Student: The target is a DUF4440 domain-containing protein from Paenibacillus: MKHLLLLLAWLLAIQPVTTPEAVAKPAHANQAAPNHFPSKVSLLTHAFEKLMALEPSLDSKMQFISLDWQMTDWKLSEDERNELIEHFHTKYGVEILFDSYHQLKEKNKQDPKTNSLYGILLNIEKLEIHSPESVTVIGGKYRSPLGAAGFTATWKKTKDGWEVVKVTDHWIS

The starting binder is: DELDAILRRNGLPPAVRAEIKDELRGFTFAELREIGKHPDRHAARFLVMLILSPEDKEKFDAVLAELGRRDAAQ

Computed backbone of the complex, before any changes:
Amino acid sequence: MKHLLLLLAWLLAIQPVTTPEAVAKPAHANQAAPNHFPSKVSLLTHAFEKLMALEPSLDSKMQFISLDWQMTDWKLSEDERNELIEHFHTKYGVEILFDSYHQLKEKNKQDPKTNSLYGILLNIEKLEIHSPESVTVIGGKYRSPLGAAGFTATWKKTKDGWEVVKVTDHWIS
Amino acid sequence: DELDAILRRNGLPPAVRAEIKDELRGFTFAELREIGKHPDRHAARFLVMLILSPEDKEKFDAVLAELGRRDAAQ
């Protein structure tokens, strides 16, 4: 008799009351999520690769590639930055940095006699977002004052990924 | 001399004006005016922008706009 009542109390004490409203759907995911802009890191990878392809003779004995988009409003998470590092390190086999020209100079990454960097700077100055599927990039590749090139280029997002559809304002120093 | 006047008018301090003039030393004033008309087509803008602080970048874009204006006084 006494032990039976204790067993019933013990069974009643184990009920979780957490499920009814805790299962309520995330109310904002369906309503607040318009068509999202494609992954920022995917576009930046494509844009930096297009810049890196400019003037391949500049790559001679490079010790690093610095990826700089600090003048844009775009921010990448730590994981997204690690994706950029992995991609470019795997492909080019050099140190990957996120330094501006000034930061590279402060870190002694420039030969003071020639003003040449010991590596490559890829700089994206501006991103013009026309739609989630269309972005124009303004940027350049820099090794030295006489070793630089740049462009204005437009990417279109397709089902197969980002594709460059227009290149304008190509220049070489 | 004409370049220095435009740089000064747009609020660039003396040390920065010297750096910009050094970067641009290979250009005639007529060439600088052509660069100002279409700055994104020329290495010169990119090379100067690399050496400028963020505040001075805005001032240099104003300089390029002045250089590119068809009816600038001089």

Tutor: Every structure and binding effect we discuss is computed, not measured in a laboratory.

Student: In the first round, what happens to predicted affinity with A43E? The binder's Ala43, in helix 4, rests against the target's Trp171 and Ser173.

Tutor: Predicted affinity falls sharply, and no reliable binding arrangement emerges. Glutamate is probably too large and too charged to sit against that tryptophan. The starting design remains the parent sequence, our best so far.

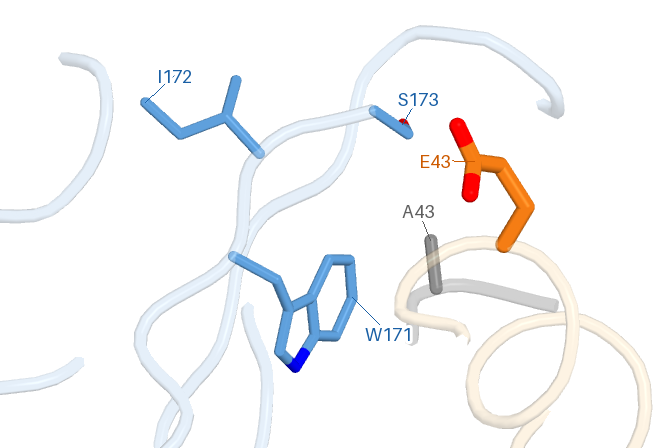
A43E beside the target's Trp171, Ile172 and Ser173, with the old side chain gray, the new one orange and target residues blue. Dashes in these pictures mark polar contacts in a single prediction; some don't hold up in repeat predictions, and the text doesn't count them.

Student: Would you expect D40F to destabilise the complex? The binder's loop residue Asp40 only grazes the target's Ile138, Asp169 and Trp171.

Tutor: No, the complex is likely stabilised. Phe40 packs against Ile138 and Asp169. The ring presumably covers nonpolar surface while removing a negative charge beside an acidic residue. D40F joins the parent sequence.

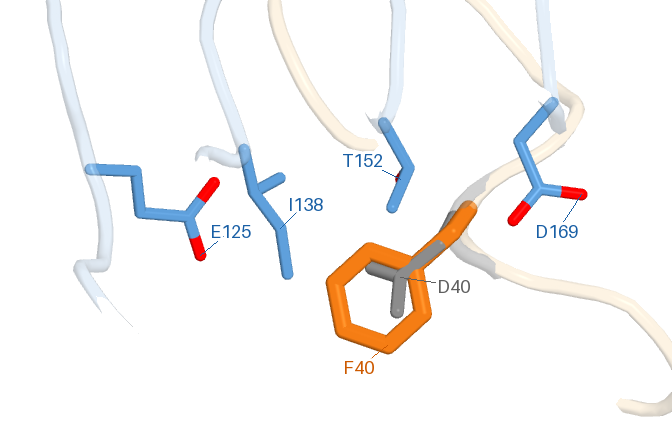
D40F with the target's Glu125, Ile138, Thr152 and Asp169.

Student: Is G26D+M49R predicted to bind more poorly than the parent sequence? Neither the binder's Gly26, in a loop, nor Met49, in helix 4, keeps contact with the target.

Tutor: No, it is predicted to bind better, and both substitutions are kept. Asp26 makes no lasting contact, Arg49 brushes the target's Glu125, and the binder's Leu50 gains packing against the target's Leu121. Charge attraction to Glu125 may help, but neither substitution can be credited alone.

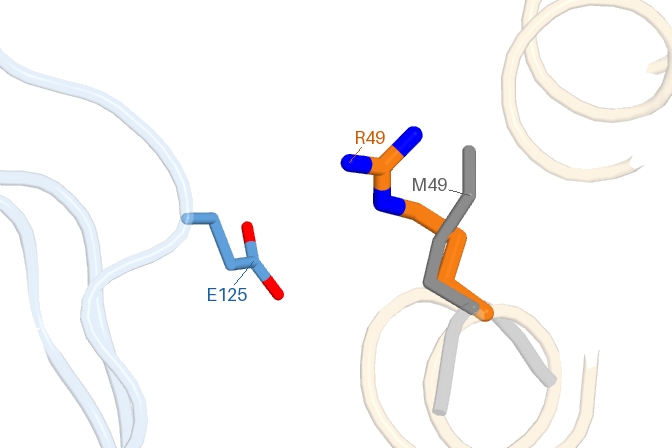
M49R with the target's Glu125.

Student: Would E23D count as affinity-maturing in the predictions? The binder's Glu23, in helix 2, has no stable target contact.

Tutor: No, it severely erodes predicted affinity, leaving the binder's placement uncertain. The contacts don't explain this. Aspartate suits helices less well than glutamate, so the binder's own fold may suffer.

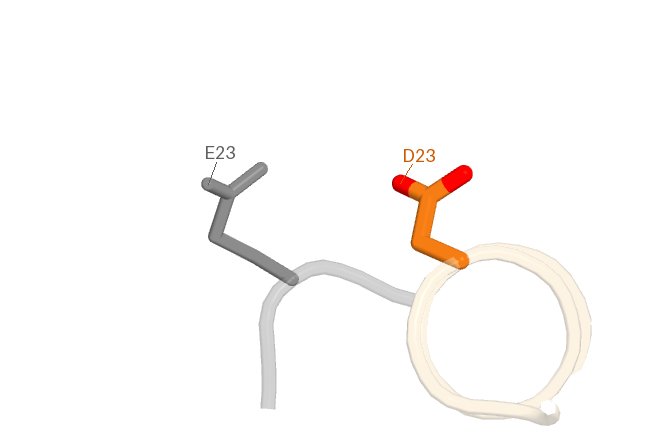
E23D overlaid on the earlier pose, with no target residue close enough to draw.

Student: Could A43K+S53K give a tighter predicted hold? The binder's Ala43 packs against Trp171 and Ser173, while its loop residue Ser53 skims the target's His102.

Tutor: No, the modelled hold is looser. Both lysines keep the contacts of the residues they replace. Crowding at position 43 is plausible, but this pair cannot separate the effects.

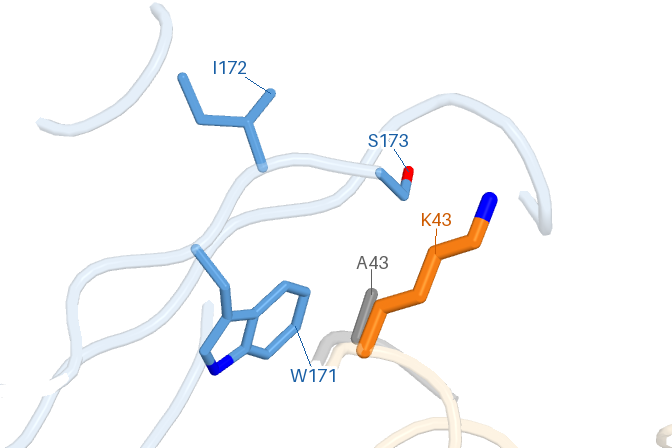
A43K with the target's Trp171, Ile172 and Ser173.

Student: What does F46K do to predicted affinity? The binder's Phe46, in helix 4, lies against the target's Asn123, Gly140, Tyr142 and Trp171.

Tutor: Computed affinity drops steeply, with no dependable pose. Glycine has no side chain, so Gly140 probably leaves room for a flat ring among the target's aromatics. A flexible, charged lysine would fill that space poorly.

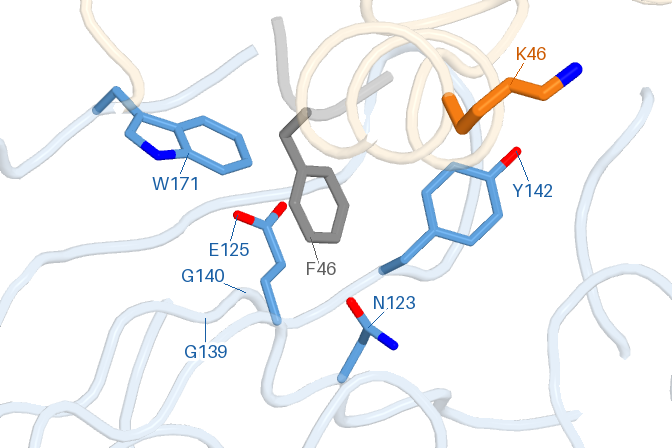
F46K overlaid on the earlier pose, with the target's Asn123, Glu125, Gly139, Gly140, Tyr142 and Trp171.

Student: Would you expect R41M to destabilise the complex? The binder's loop residue Arg41 forms a salt bridge with the target's Asp169.

Tutor: Yes, it is likely much less stable, and no convincing arrangement appears. Methionine is long but uncharged, so losing the attraction to Asp169 may contribute.

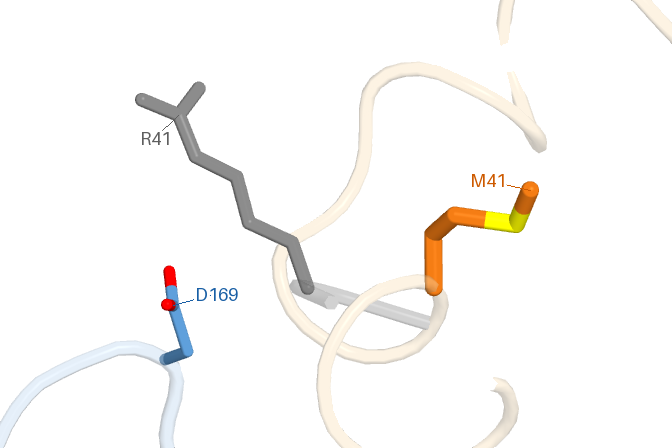
R41M overlaid on the earlier pose, with the target's Asp169.

Student: Is E23D+F46K a poorer predicted binder? It replaces the binder's Glu23, which lacks lasting target contacts, and Phe46, which sits by Tyr142 and Trp171.

Tutor: Yes, far poorer in the predictions, again without a trustworthy pose. Each substitution is damaging alone, and neither rescues the other.

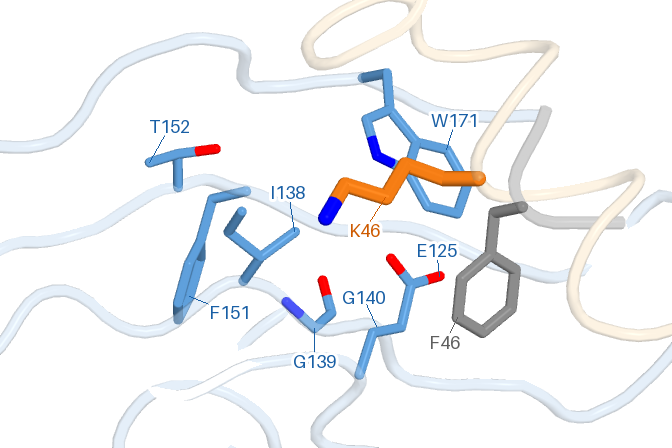
F46K overlaid on the earlier pose, with the target's Glu125, Ile138, Gly139, Gly140, Phe151, Thr152 and Trp171.

Student: Would F40L mature predicted affinity? The binder's Phe40 rests on the target's Ile138 and Asp169.

Tutor: No, it greatly erodes predicted affinity. Leu40 has no steady contact, the binder shifts, and Arg41 loses its salt bridge. The binder's Asp22 now hydrogen-bonds to the target's Asn115, while its Glu23 hydrogen-bonds to Tyr142 and packs against Pro145, without making up the loss. Hydrophobicity alone seems insufficient here; the ring's reach and shape probably matter.

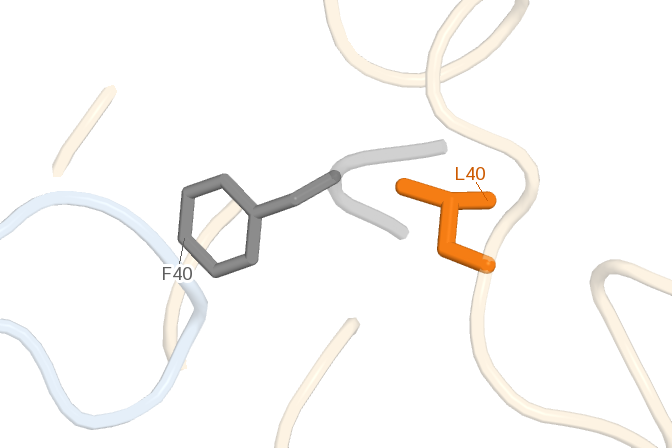
F40L with the old binder overlaid on the new pose and no target residue close enough to draw.

Student: Could D26P tighten the modelled hold? The binder's Asp26 makes no regular contact with the target.

Tutor: No, the predicted hold stays similar. Pro26 makes none either, and this loop apparently tolerates a more rigid residue. The parent sequence keeps Asp26.

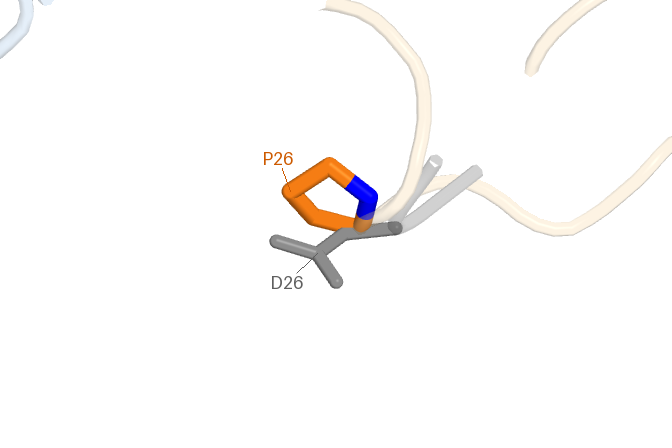
D26P, with no target residue close enough to draw.

Student: What happens to predicted affinity with S53K alone? The binder's Ser53 lightly touches the target's His102.

Tutor: Predicted affinity holds about steady, and Ser53 stays. Lys53 also just grazes His102, which points to A43K as the likely burden in the earlier pair. The Arg41 salt bridge disappears here at little cost, so its loss may not fully explain R41M.

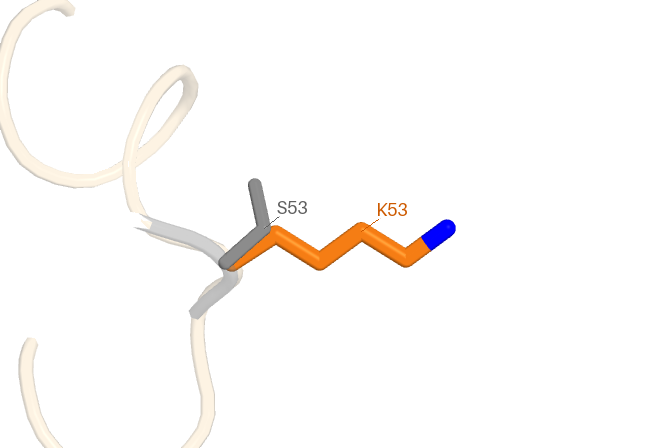
S53K, with no target residue close enough to draw.

Student: Would you expect L50I to destabilise the complex? The binder's Leu50, in helix 4, nestles against the target's Tyr101, Leu121 and Tyr142.

Tutor: Yes, it is likely strongly destabilised, with no settled pose. Isoleucine is the same size but branches nearer the backbone, which may spoil both the fit and the helix.

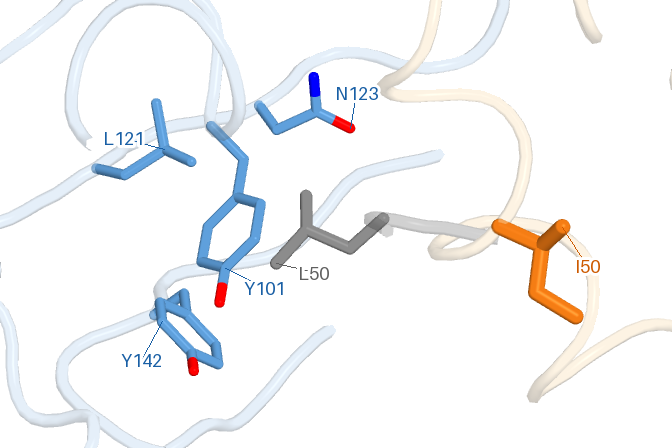
L50I overlaid on the earlier pose, with the target's Tyr101, Leu121, Asn123 and Tyr142.

Student: Is A43R predicted to bind more poorly? It again replaces the binder's alanine against Trp171 and Ser173.

Tutor: Yes, it is a poorer predicted binder, although Arg43 keeps both contacts. Long side chains of either charge fare worse than alanine, suggesting limited room. Positive ones cost less, perhaps because they can interact favorably with the tryptophan ring.

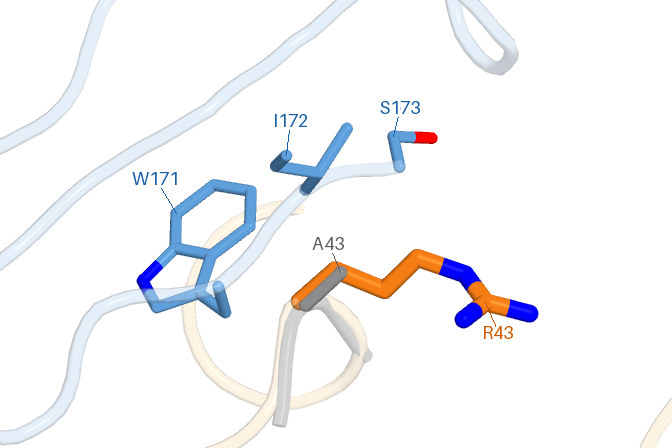
A43R with the target's Trp171, Ile172 and Ser173.

Student: Would L47I+L52K be affinity-maturing in the predictions? The binder's Leu47, in helix 4, packs against the target's Tyr142, and its loop residue Leu52 brushes His102.

Tutor: No, predicted affinity erodes badly, and the binder finds no clear placement. Altered branching could disturb the Tyr142 contact, or lysine could disrupt nonpolar packing around position 52. Either or both may be responsible.

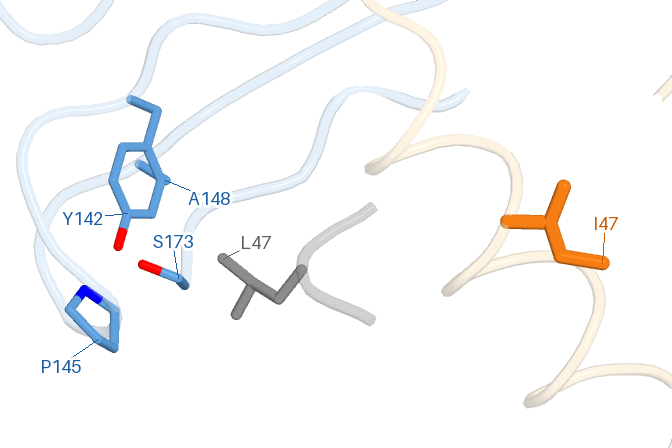
L47I overlaid on the earlier pose, with the target's Tyr142, Pro145, Ala148 and Ser173.

Student: Could L3Y+E23D give a tighter predicted hold? Neither the binder's Leu3, in helix 1, nor its Glu23 stays in touch with the target.

Tutor: No, the modelled hold is much looser, without a credible pose. E23D does comparable harm alone, so we learn only that L3Y does not rescue it.

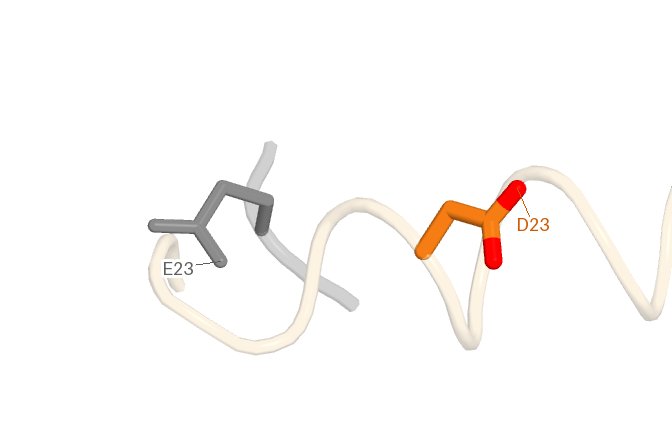
E23D overlaid on the earlier pose, with no target residue close enough to draw.

Student: What happens to predicted affinity with A65D? The binder's Ala65, in helix 5, has no persistent target contact.

Tutor: Predicted affinity is essentially unchanged. Asp65 has no such contact either, so the position probably tolerates charge. The parent sequence keeps Ala65.

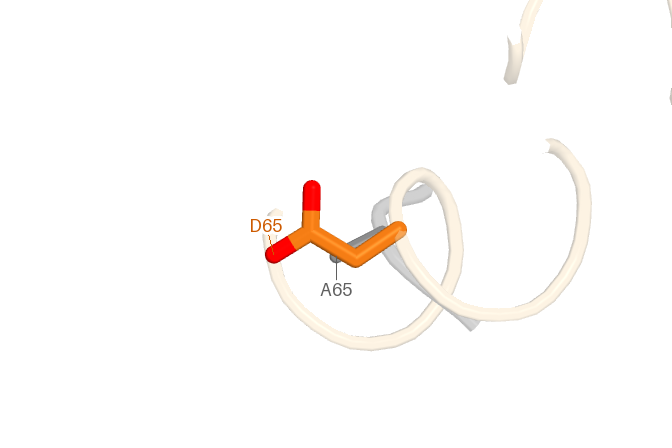
A65D, with no target residue close enough to draw.

Student: Which design is best overall?

Tutor: The one carrying G26D+D40F+M49R, which is predicted to bind far better than the start, with a confidently modelled interface: DELDAILRRNGLPPAVRAEIKDELRDFTFAELREIGKHPFRHAARFLVRLILSPEDKEKFDAVLAELGRRDAAQ

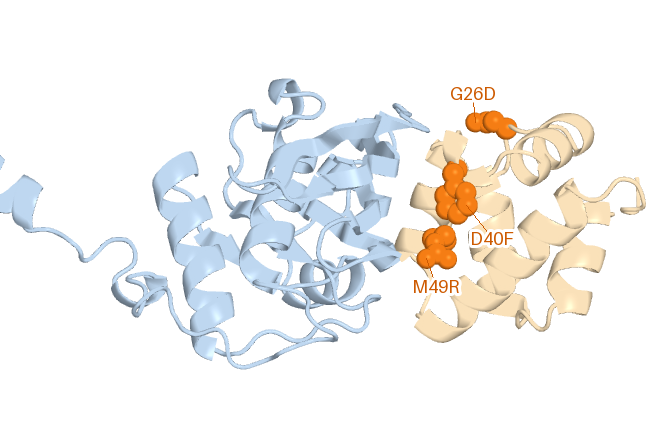
The final complex, with the target pale blue, the binder pale orange and side chains that differ from the start as orange spheres.

Student: What does this target want from a binder?

Tutor: The predictions favor a closely fitted nonpolar face on the binder's helix 4: small Ala43 against the target's Trp171, aromatic Phe46 over Gly140, and Leu50 among Tyr101, Leu121 and Tyr142. Leu47 packs against Tyr142, though it is never varied alone. In the neighboring loop, they favor an aromatic ring at position 40 against Ile138, and arginine at 41 near Asp169.

Other modelled contacts go untested by substitution. The binder's Arg45 pairs with the target's Glu125, Ile51 packs against Tyr101 and makes a backbone hydrogen bond to His102, and Pro54 and Lys57 rest on Met71. Asp26 and Arg49 are favored as a pair, while positions 26, 53 and 65 tolerate some variation.

The predictions argue against long, charged residues at 43, lysine at 46 and methionine at 41. They also warn against swaps that merely look conservative: leucine at 40, isoleucine at 50, and aspartate at 23, even though Glu23 makes no steady contact with the target.